# Mutating a nanobody against late endosomal/lysosomal adaptor and MAPK and MTOR activator 5

The target is late endosomal/lysosomal adaptor and MAPK and MTOR activator 5, from Mucorales: METELNTTLDNIAGKDGVKGVLIADTAGLCLGSRGIASPESAPFITSVASASRSLQQEPSETDPTITIDYGNSKVIIRNHTGFALAVYF

The starting nanobody, numbered sequentially rather than by an antibody scheme: EVQLVESGGGLVQPGGSLRLSCAASGRTISNYILAWYRQAPGKGRELVAGIDTTGRPFYADSVKGRFTISRDNAKNTLYLQMNSLRPEDTAVYYCAALELSRGPSNRRVYYTKLYWGQGTLVTVSS

All structures and outcomes here are computed predictions, and none has been confirmed by experiment.

## Trial 1: I33L, Y110F, T112V

The binder's Ile33, in CDR1, rests on target Ser47, Val48 and Ala51. In CDR3, Tyr110 touches target Leu55 and Pro64, while Thr112 lies along the target strand from Ile66 to Ile68.

Predicted affinity holds about steady, so the starting design remains the incumbent, the best so far. These conservative swaps may be tolerated, but no reliable pose shows how.

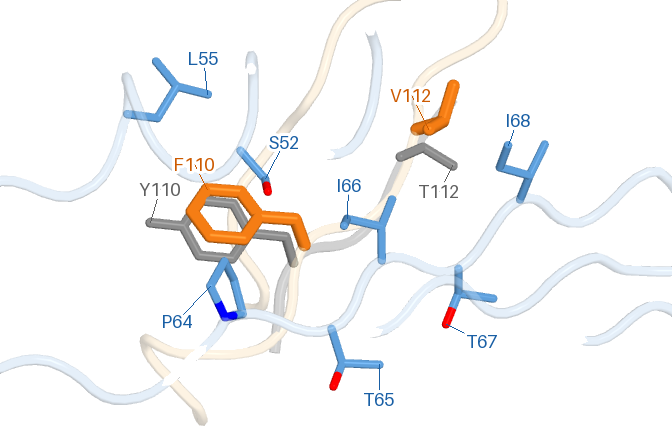
Y110F and T112V near target Leu55, Pro64 and Thr67, with old side chains gray, new ones orange and target residues blue. These views use one predicted model apiece and draw its polar contacts as dashes; a bond that most other predictions lack is treated as absent in the text.

## Trial 2: F58T, R108N

Phe58, in the binder's CDR2, covers Pro43, Phe44 and Ser47 on a target helix. CDR3's Arg108 touches target Thr62.

The pair is predicted to weaken binding and is dropped. The new contacts are uncertain, though threonine probably covers less helix than an aromatic ring.

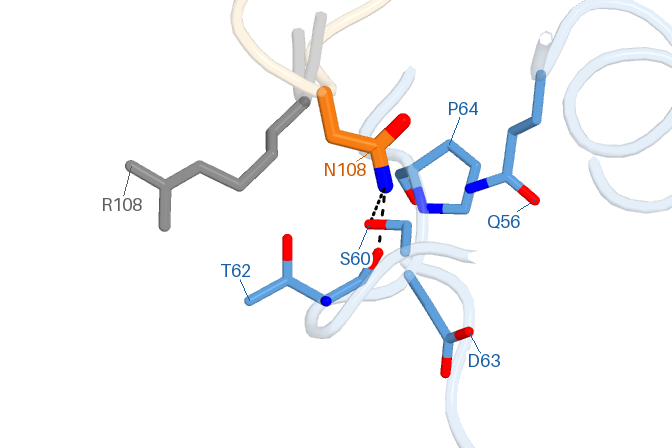
R108N beside target Gln56, Thr62 and Pro64.

## Trial 3: T112G, L114M

The binder's Thr112 hydrogen-bonds to the backbone of target Thr67, and its Leu114 leans on target Ile68 and Tyr70.

Predicted affinity increases, making this the incumbent. Gly112 keeps a backbone bond to Thr67, both new residues bond to the backbone of target Asp69, and Met114 touches target Phe44 and Tyr70. Losing threonine's side chain may let CDR3 pair further along the strand, though the mutations' effects cannot be separated.

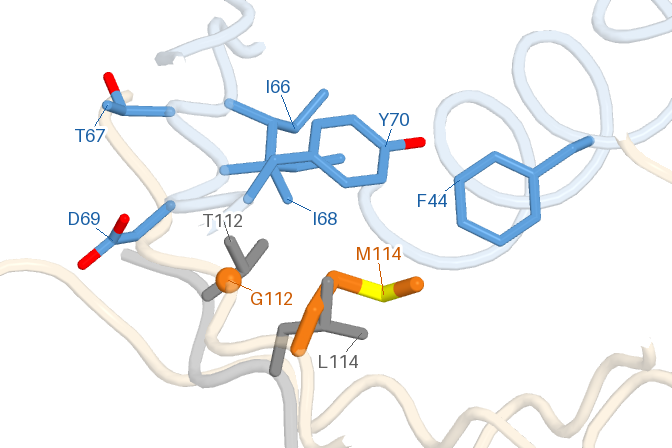
T112G and L114M with target Phe44 and Ile66 through Tyr70.

## Trial 4: I33V, R102Y

In the incumbent, Ile33 touches target Phe44 and Val48, and CDR3's Arg102 bonds to the backbone of target Leu55.

This variant is predicted to weaken binding and is set aside. Tyr102 preserves the bond and adds packing on target Leu55 and Gln57, but the shorter Val33 loses Val48, a plausible cost.

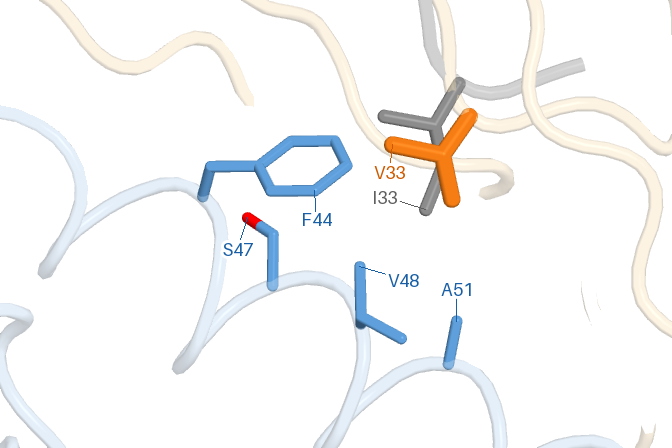
I33V facing target Phe44 and Val48.

## Trial 5: L98G, Y111P, G112I

CDR3's Leu98 sits against target Phe44, Val48 and Ile68. The binder's Tyr111 touches target Thr67, next to the strand-pairing Gly112.

Predicted affinity decreases sharply, and the incumbent stays. No dependable pose emerges, but each change is suspect: glycine removes hydrophobic packing, proline can distort a strand, and isoleucine may crowd the paired backbones.

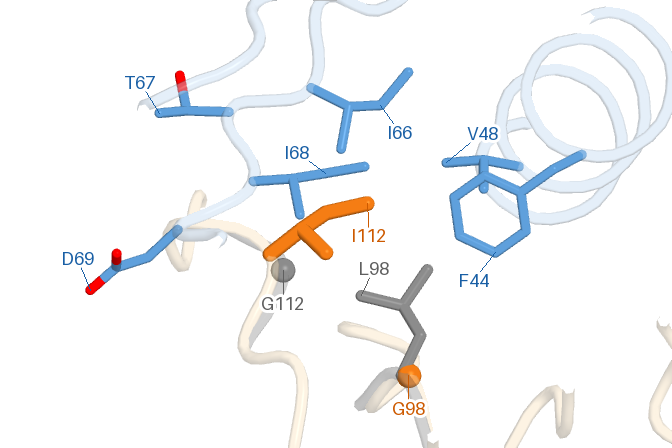
G112I and L98G laid onto the earlier design's pose, near target Phe44, Val48 and Ile68.

## Trial 6: L98V, R108K, G112R

These mutations alter the binder's Leu98 on that hydrophobic patch, Arg108 beside target Thr62, and Gly112 opposite target Thr67 and Asp69.

Together they are predicted to weaken binding greatly, and none is kept. The binder cannot be placed with confidence. Arginine may be too large for position 112, and valine too short for 98.

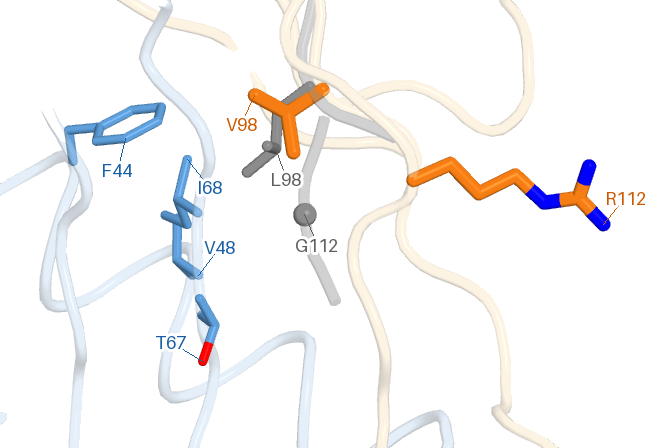
G112R and L98V overlaid on the earlier pose, with target Phe44, Val48, Thr67 and Ile68.

## Trial 7: L100F, Y110S, G112K

CDR3's Leu100 meets target Val48, Ala51 and Leu55. Its Tyr110 lies among target Leu55, Gln56, Pro64 and Ile66, while Gly112 pairs with the strand.

A large decrease in predicted affinity leaves the incumbent in place. Without a trustworthy pose the cause is conjecture, but losing the ring at 110 and adding bulk at 112 could both hurt.

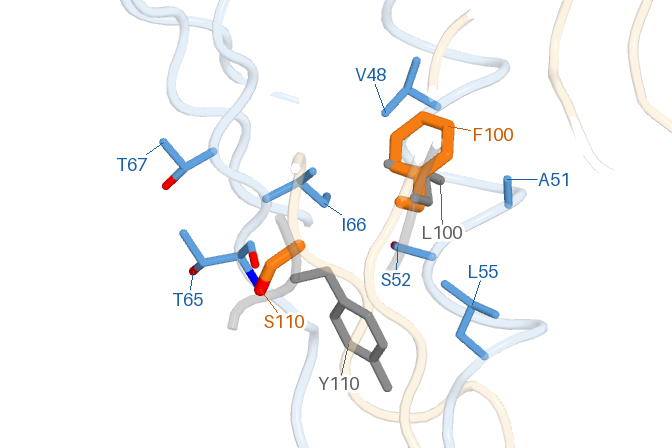
Y110S and L100F overlaid on the earlier pose, near target Val48, Leu55 and Ile66.

## Trial 8: R108N, Y110F, Y111T

The binder's Arg108 rests on target Thr62 and its Tyr111 on target Thr67. Between them, Tyr110 hydrogen-bonds to the target backbone at Leu55 and Gln56.

The combination is predicted to strengthen binding and becomes the incumbent. Asn108 hydrogen-bonds to target Gln56 and Thr62. Phe110 gives up tyrosine's side-chain bonds but keeps its packing and adds target Ser52, while Thr111 only grazes Thr67. Asparagine's compact amide seems to suit this polar loop, which would point to F58T as the problem in trial 2.

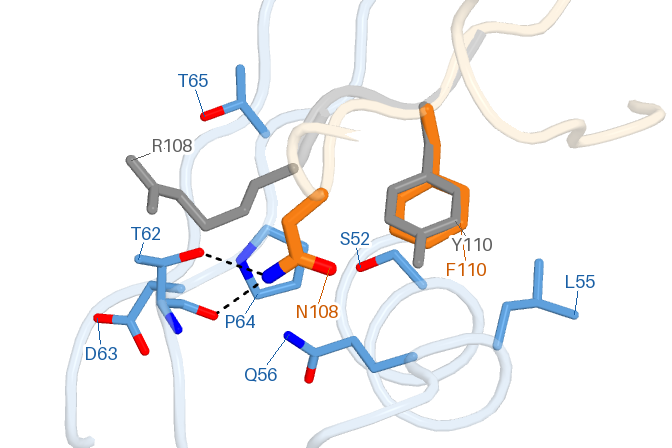
Y110F and R108N among target Ser52, Leu55, Gln56 and Thr62.

## Trial 9: R107P, G112A

CDR3's Arg107 has no lasting target contact, whereas Gly112 bonds through its backbone to target Thr67 and Asp69.

Predicted affinity decreases, so both mutations are discarded. Ala112 gains packing on target Ile68 but loses the Asp69 bond. Even a methyl group may hold the strands apart.

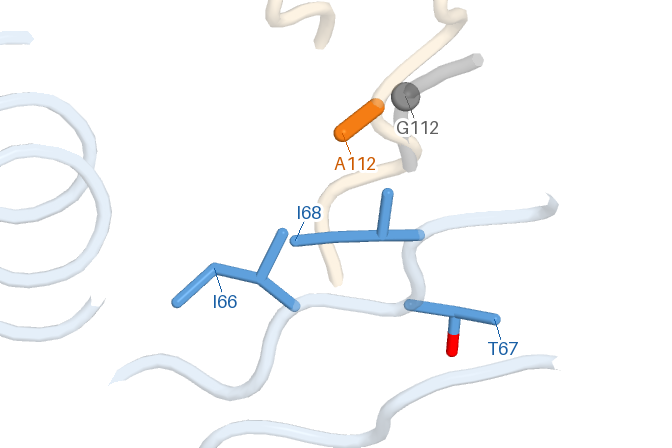
G112A against target Ile66, Thr67 and Ile68.

## Trial 10: N108G, G112A, K113R

The binder's Asn108 bonds to target Gln56 and Thr62, Gly112 pairs with the strand, and Lys113 brushes target Asp69.

These changes are predicted to weaken binding, and the incumbent stands. Gly108 retains only its backbone bond to target Thr65, Ala112 again loses Asp69, and Arg113 makes no stable contact. The missing hydrogen bonds are the likely cost.

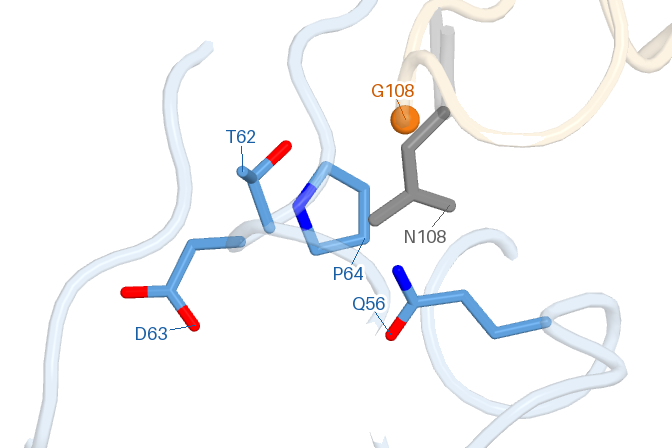
N108G beside target Gln56, Thr62 and Pro64.

## Trial 11: D52H, M114W

CDR2's Asp52 just reaches target Ser47. The binder's Met114 lies on target Phe44 and Tyr70 and bonds to the backbone of Asp69.

Predicted affinity decreases steeply, and neither mutation survives. His52 and Trp114 gain hydrogen bonds to target Ser50 and Tyr70, respectively. However, position 114's backbone bond disappears, and framework Leu47 loses target Glu40, Ser41 and Pro43. The larger rings may push the binder out of position.

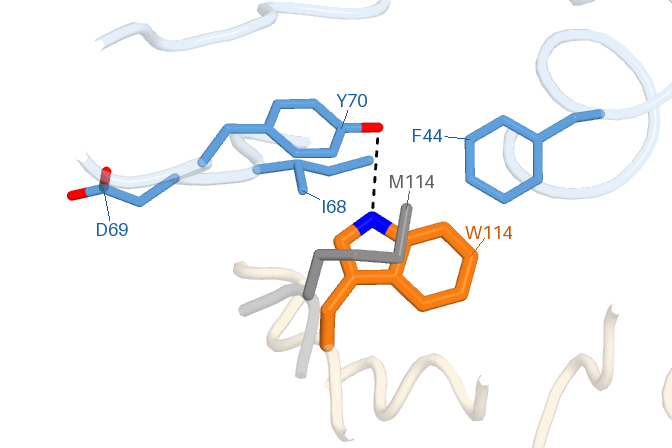
M114W with target Phe44, Asp69 and Tyr70.

## Trial 12: S101R, S105Y, K113R

Neither Ser101 nor Ser105 in CDR3 consistently meets the target, and Lys113 only skims target Asp69.

An increase in predicted affinity makes this the incumbent. Arg113 now packs against Asp69, while Arg101 and Tyr105 find no steady partner. Arginine suits an acidic neighbor, but it made no such contact alongside Ala112 in trial 10, so any benefit probably depends on context.

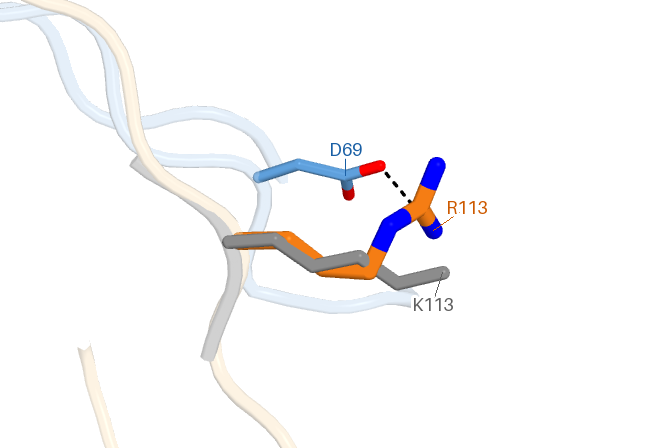
K113R next to target Asp69.

## Trial 13: F58W, L100Q, V109Y

The binder's Phe58 covers target Pro43, Phe44 and Ser47, and its Leu100 covers target Val48, Ala51, Ser52 and Leu55. CDR3's Val109 lightly touches target Thr65.

The set is predicted to weaken binding severely and is rejected. Trp58 keeps the same partners and Tyr109 settles on Thr65, but Gln100 trades its packing for a bond to Val48's backbone. A polar amide probably fits this largely hydrophobic face poorly.

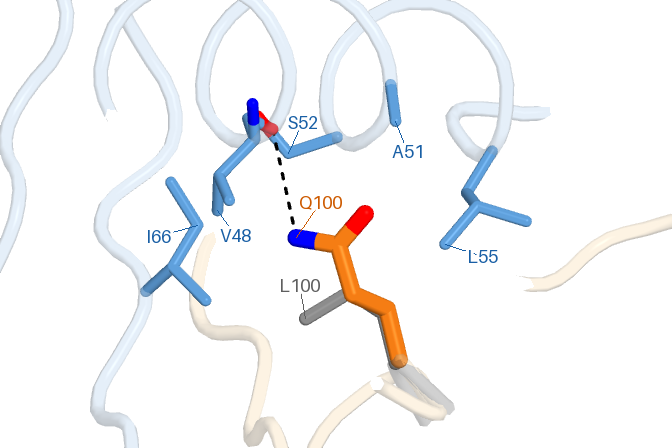
L100Q facing target Val48, Ala51, Ser52 and Leu55.

## Trial 14: L100F, R107L, N108K

In the incumbent, Leu100 lies on the target helix, Arg107 has no regular partner, and Asn108 bonds to target Gln56 and Ser60.

Predicted affinity decreases, and nothing carries forward. Phe100 keeps leucine's contacts and adds target Ile66, while Leu107 stays uninvolved. Lys108 loses asparagine's side-chain bonds, the most visible explanation.

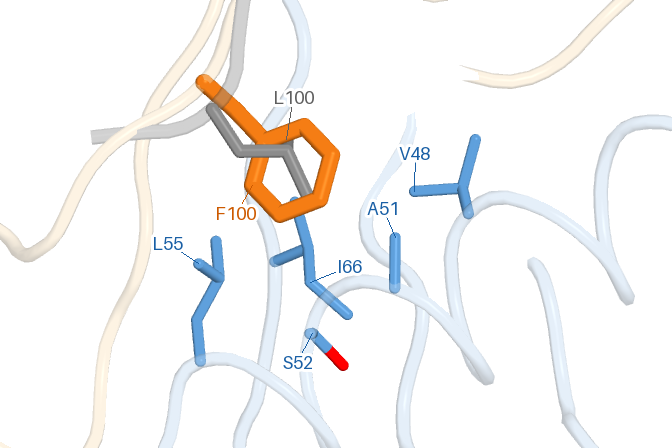
L100F among target Val48, Leu55 and Ile66.

## Trial 15: R107P, R113K

The binder's Arg107 lacks a steady contact, while its Arg113 rests on target Asp69.

Predicted affinity is essentially unchanged, so the incumbent stays. Lys113 also packs on Asp69, suggesting that either positive residue can serve. Pro107 makes no lasting contact and looks tolerated, which points toward G112A as the liability in trial 9.

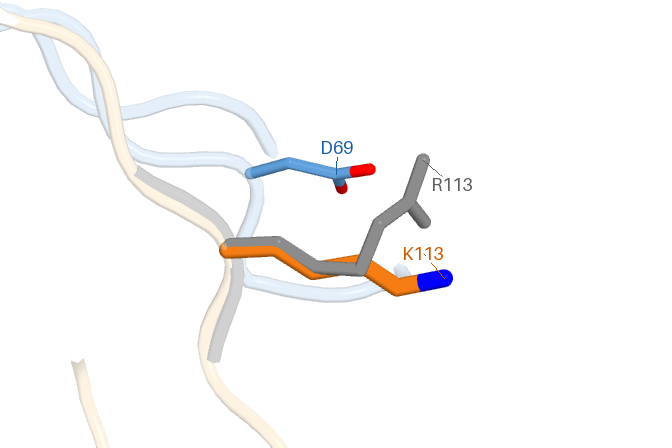
R113K beside target Asp69.

## Trial 16: T54K, R56K, R107P

CDR2's Thr54 and Arg56, like CDR3's Arg107, have no persistent contact with the target.

The mutations leave predicted affinity about level and are not adopted. Only Lys54 reaches the target, faintly touching its Ser54, so these positions appear peripheral.

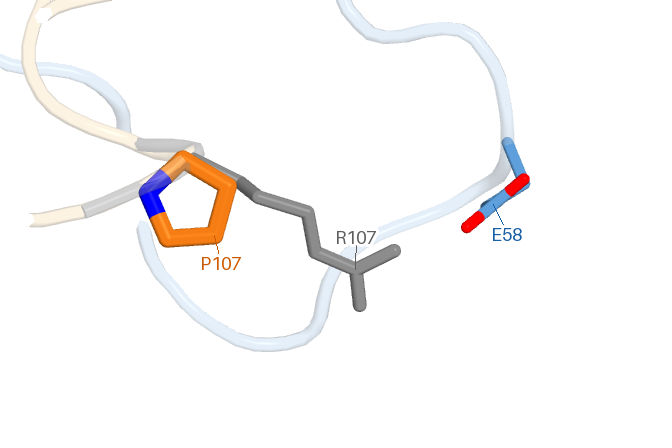
R107P with target Glu58.

## Trial 17: T28S, E99R

Neither CDR1's Thr28 nor CDR3's Glu99 steadily touches the target.

The pair is predicted to strengthen binding and becomes the incumbent. Ser28 and Arg99 make no steady contacts either, so the contacts do not explain the gain.

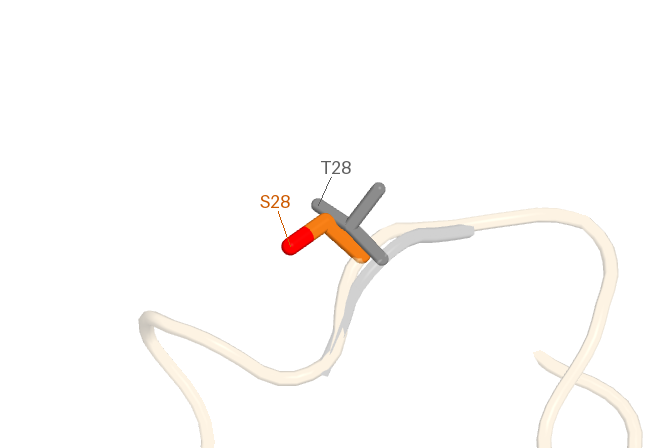
T28S, with no target residue close enough to draw.

## The resulting design

The best design comes from trial 17, with predicted affinity far above the start. It carries T28S, E99R, S101R, S105Y, R108N, Y110F, Y111T, T112G, K113R and L114M, and its interface is modelled with confidence.

Its sequence: EVQLVESGGGLVQPGGSLRLSCAASGRSISNYILAWYRQAPGKGRELVAGIDTTGRPFYADSVKGRFTISRDNAKNTLYLQMNSLRPEDTAVYYCAALRLRRGPYNRNVFTGRMYWGQGTLVTVSS

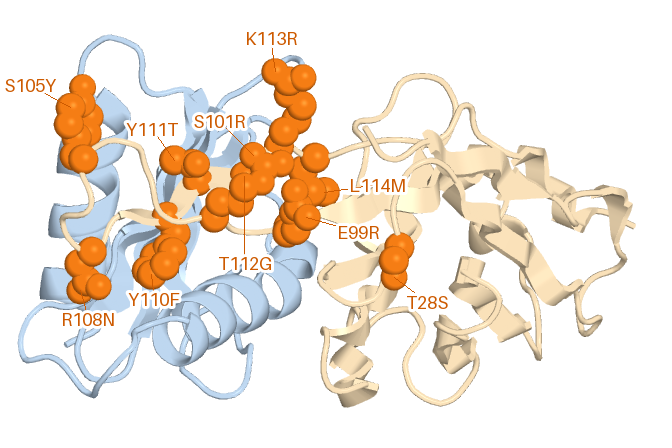
The final complex, with the target pale blue, the binder pale orange and side chains that differ from the start as orange spheres.

## What this target wants from a binder

The predictions favor a CDR3 whose backbone pairs with target Thr65, Thr67 and Asp69. Along that stretch they favor asparagine at 108 for the polar loop, an aromatic ring at 110 and glycine at 112. A positive residue suits 113, where arginine ends up in a salt bridge with Asp69, and flexible methionine suits 114, against target Phe44 and Tyr70.

They also favor hydrophobic cover for the target's helical face, supplied by the binder's Ile33, Leu47, Phe58, Leu98 and Leu100. Framework Tyr37 and Trp116 add hydrogen bonds to target Tyr70.

The changes to avoid are those that accompany lower predicted affinity: a side chain at 112, smaller residues at 33, 58 or 98, glutamine at 100, glycine or lysine at 108, serine at 110, and added bulk at 52 and 114. Every trial combines mutations, so each single-position preference remains an inference.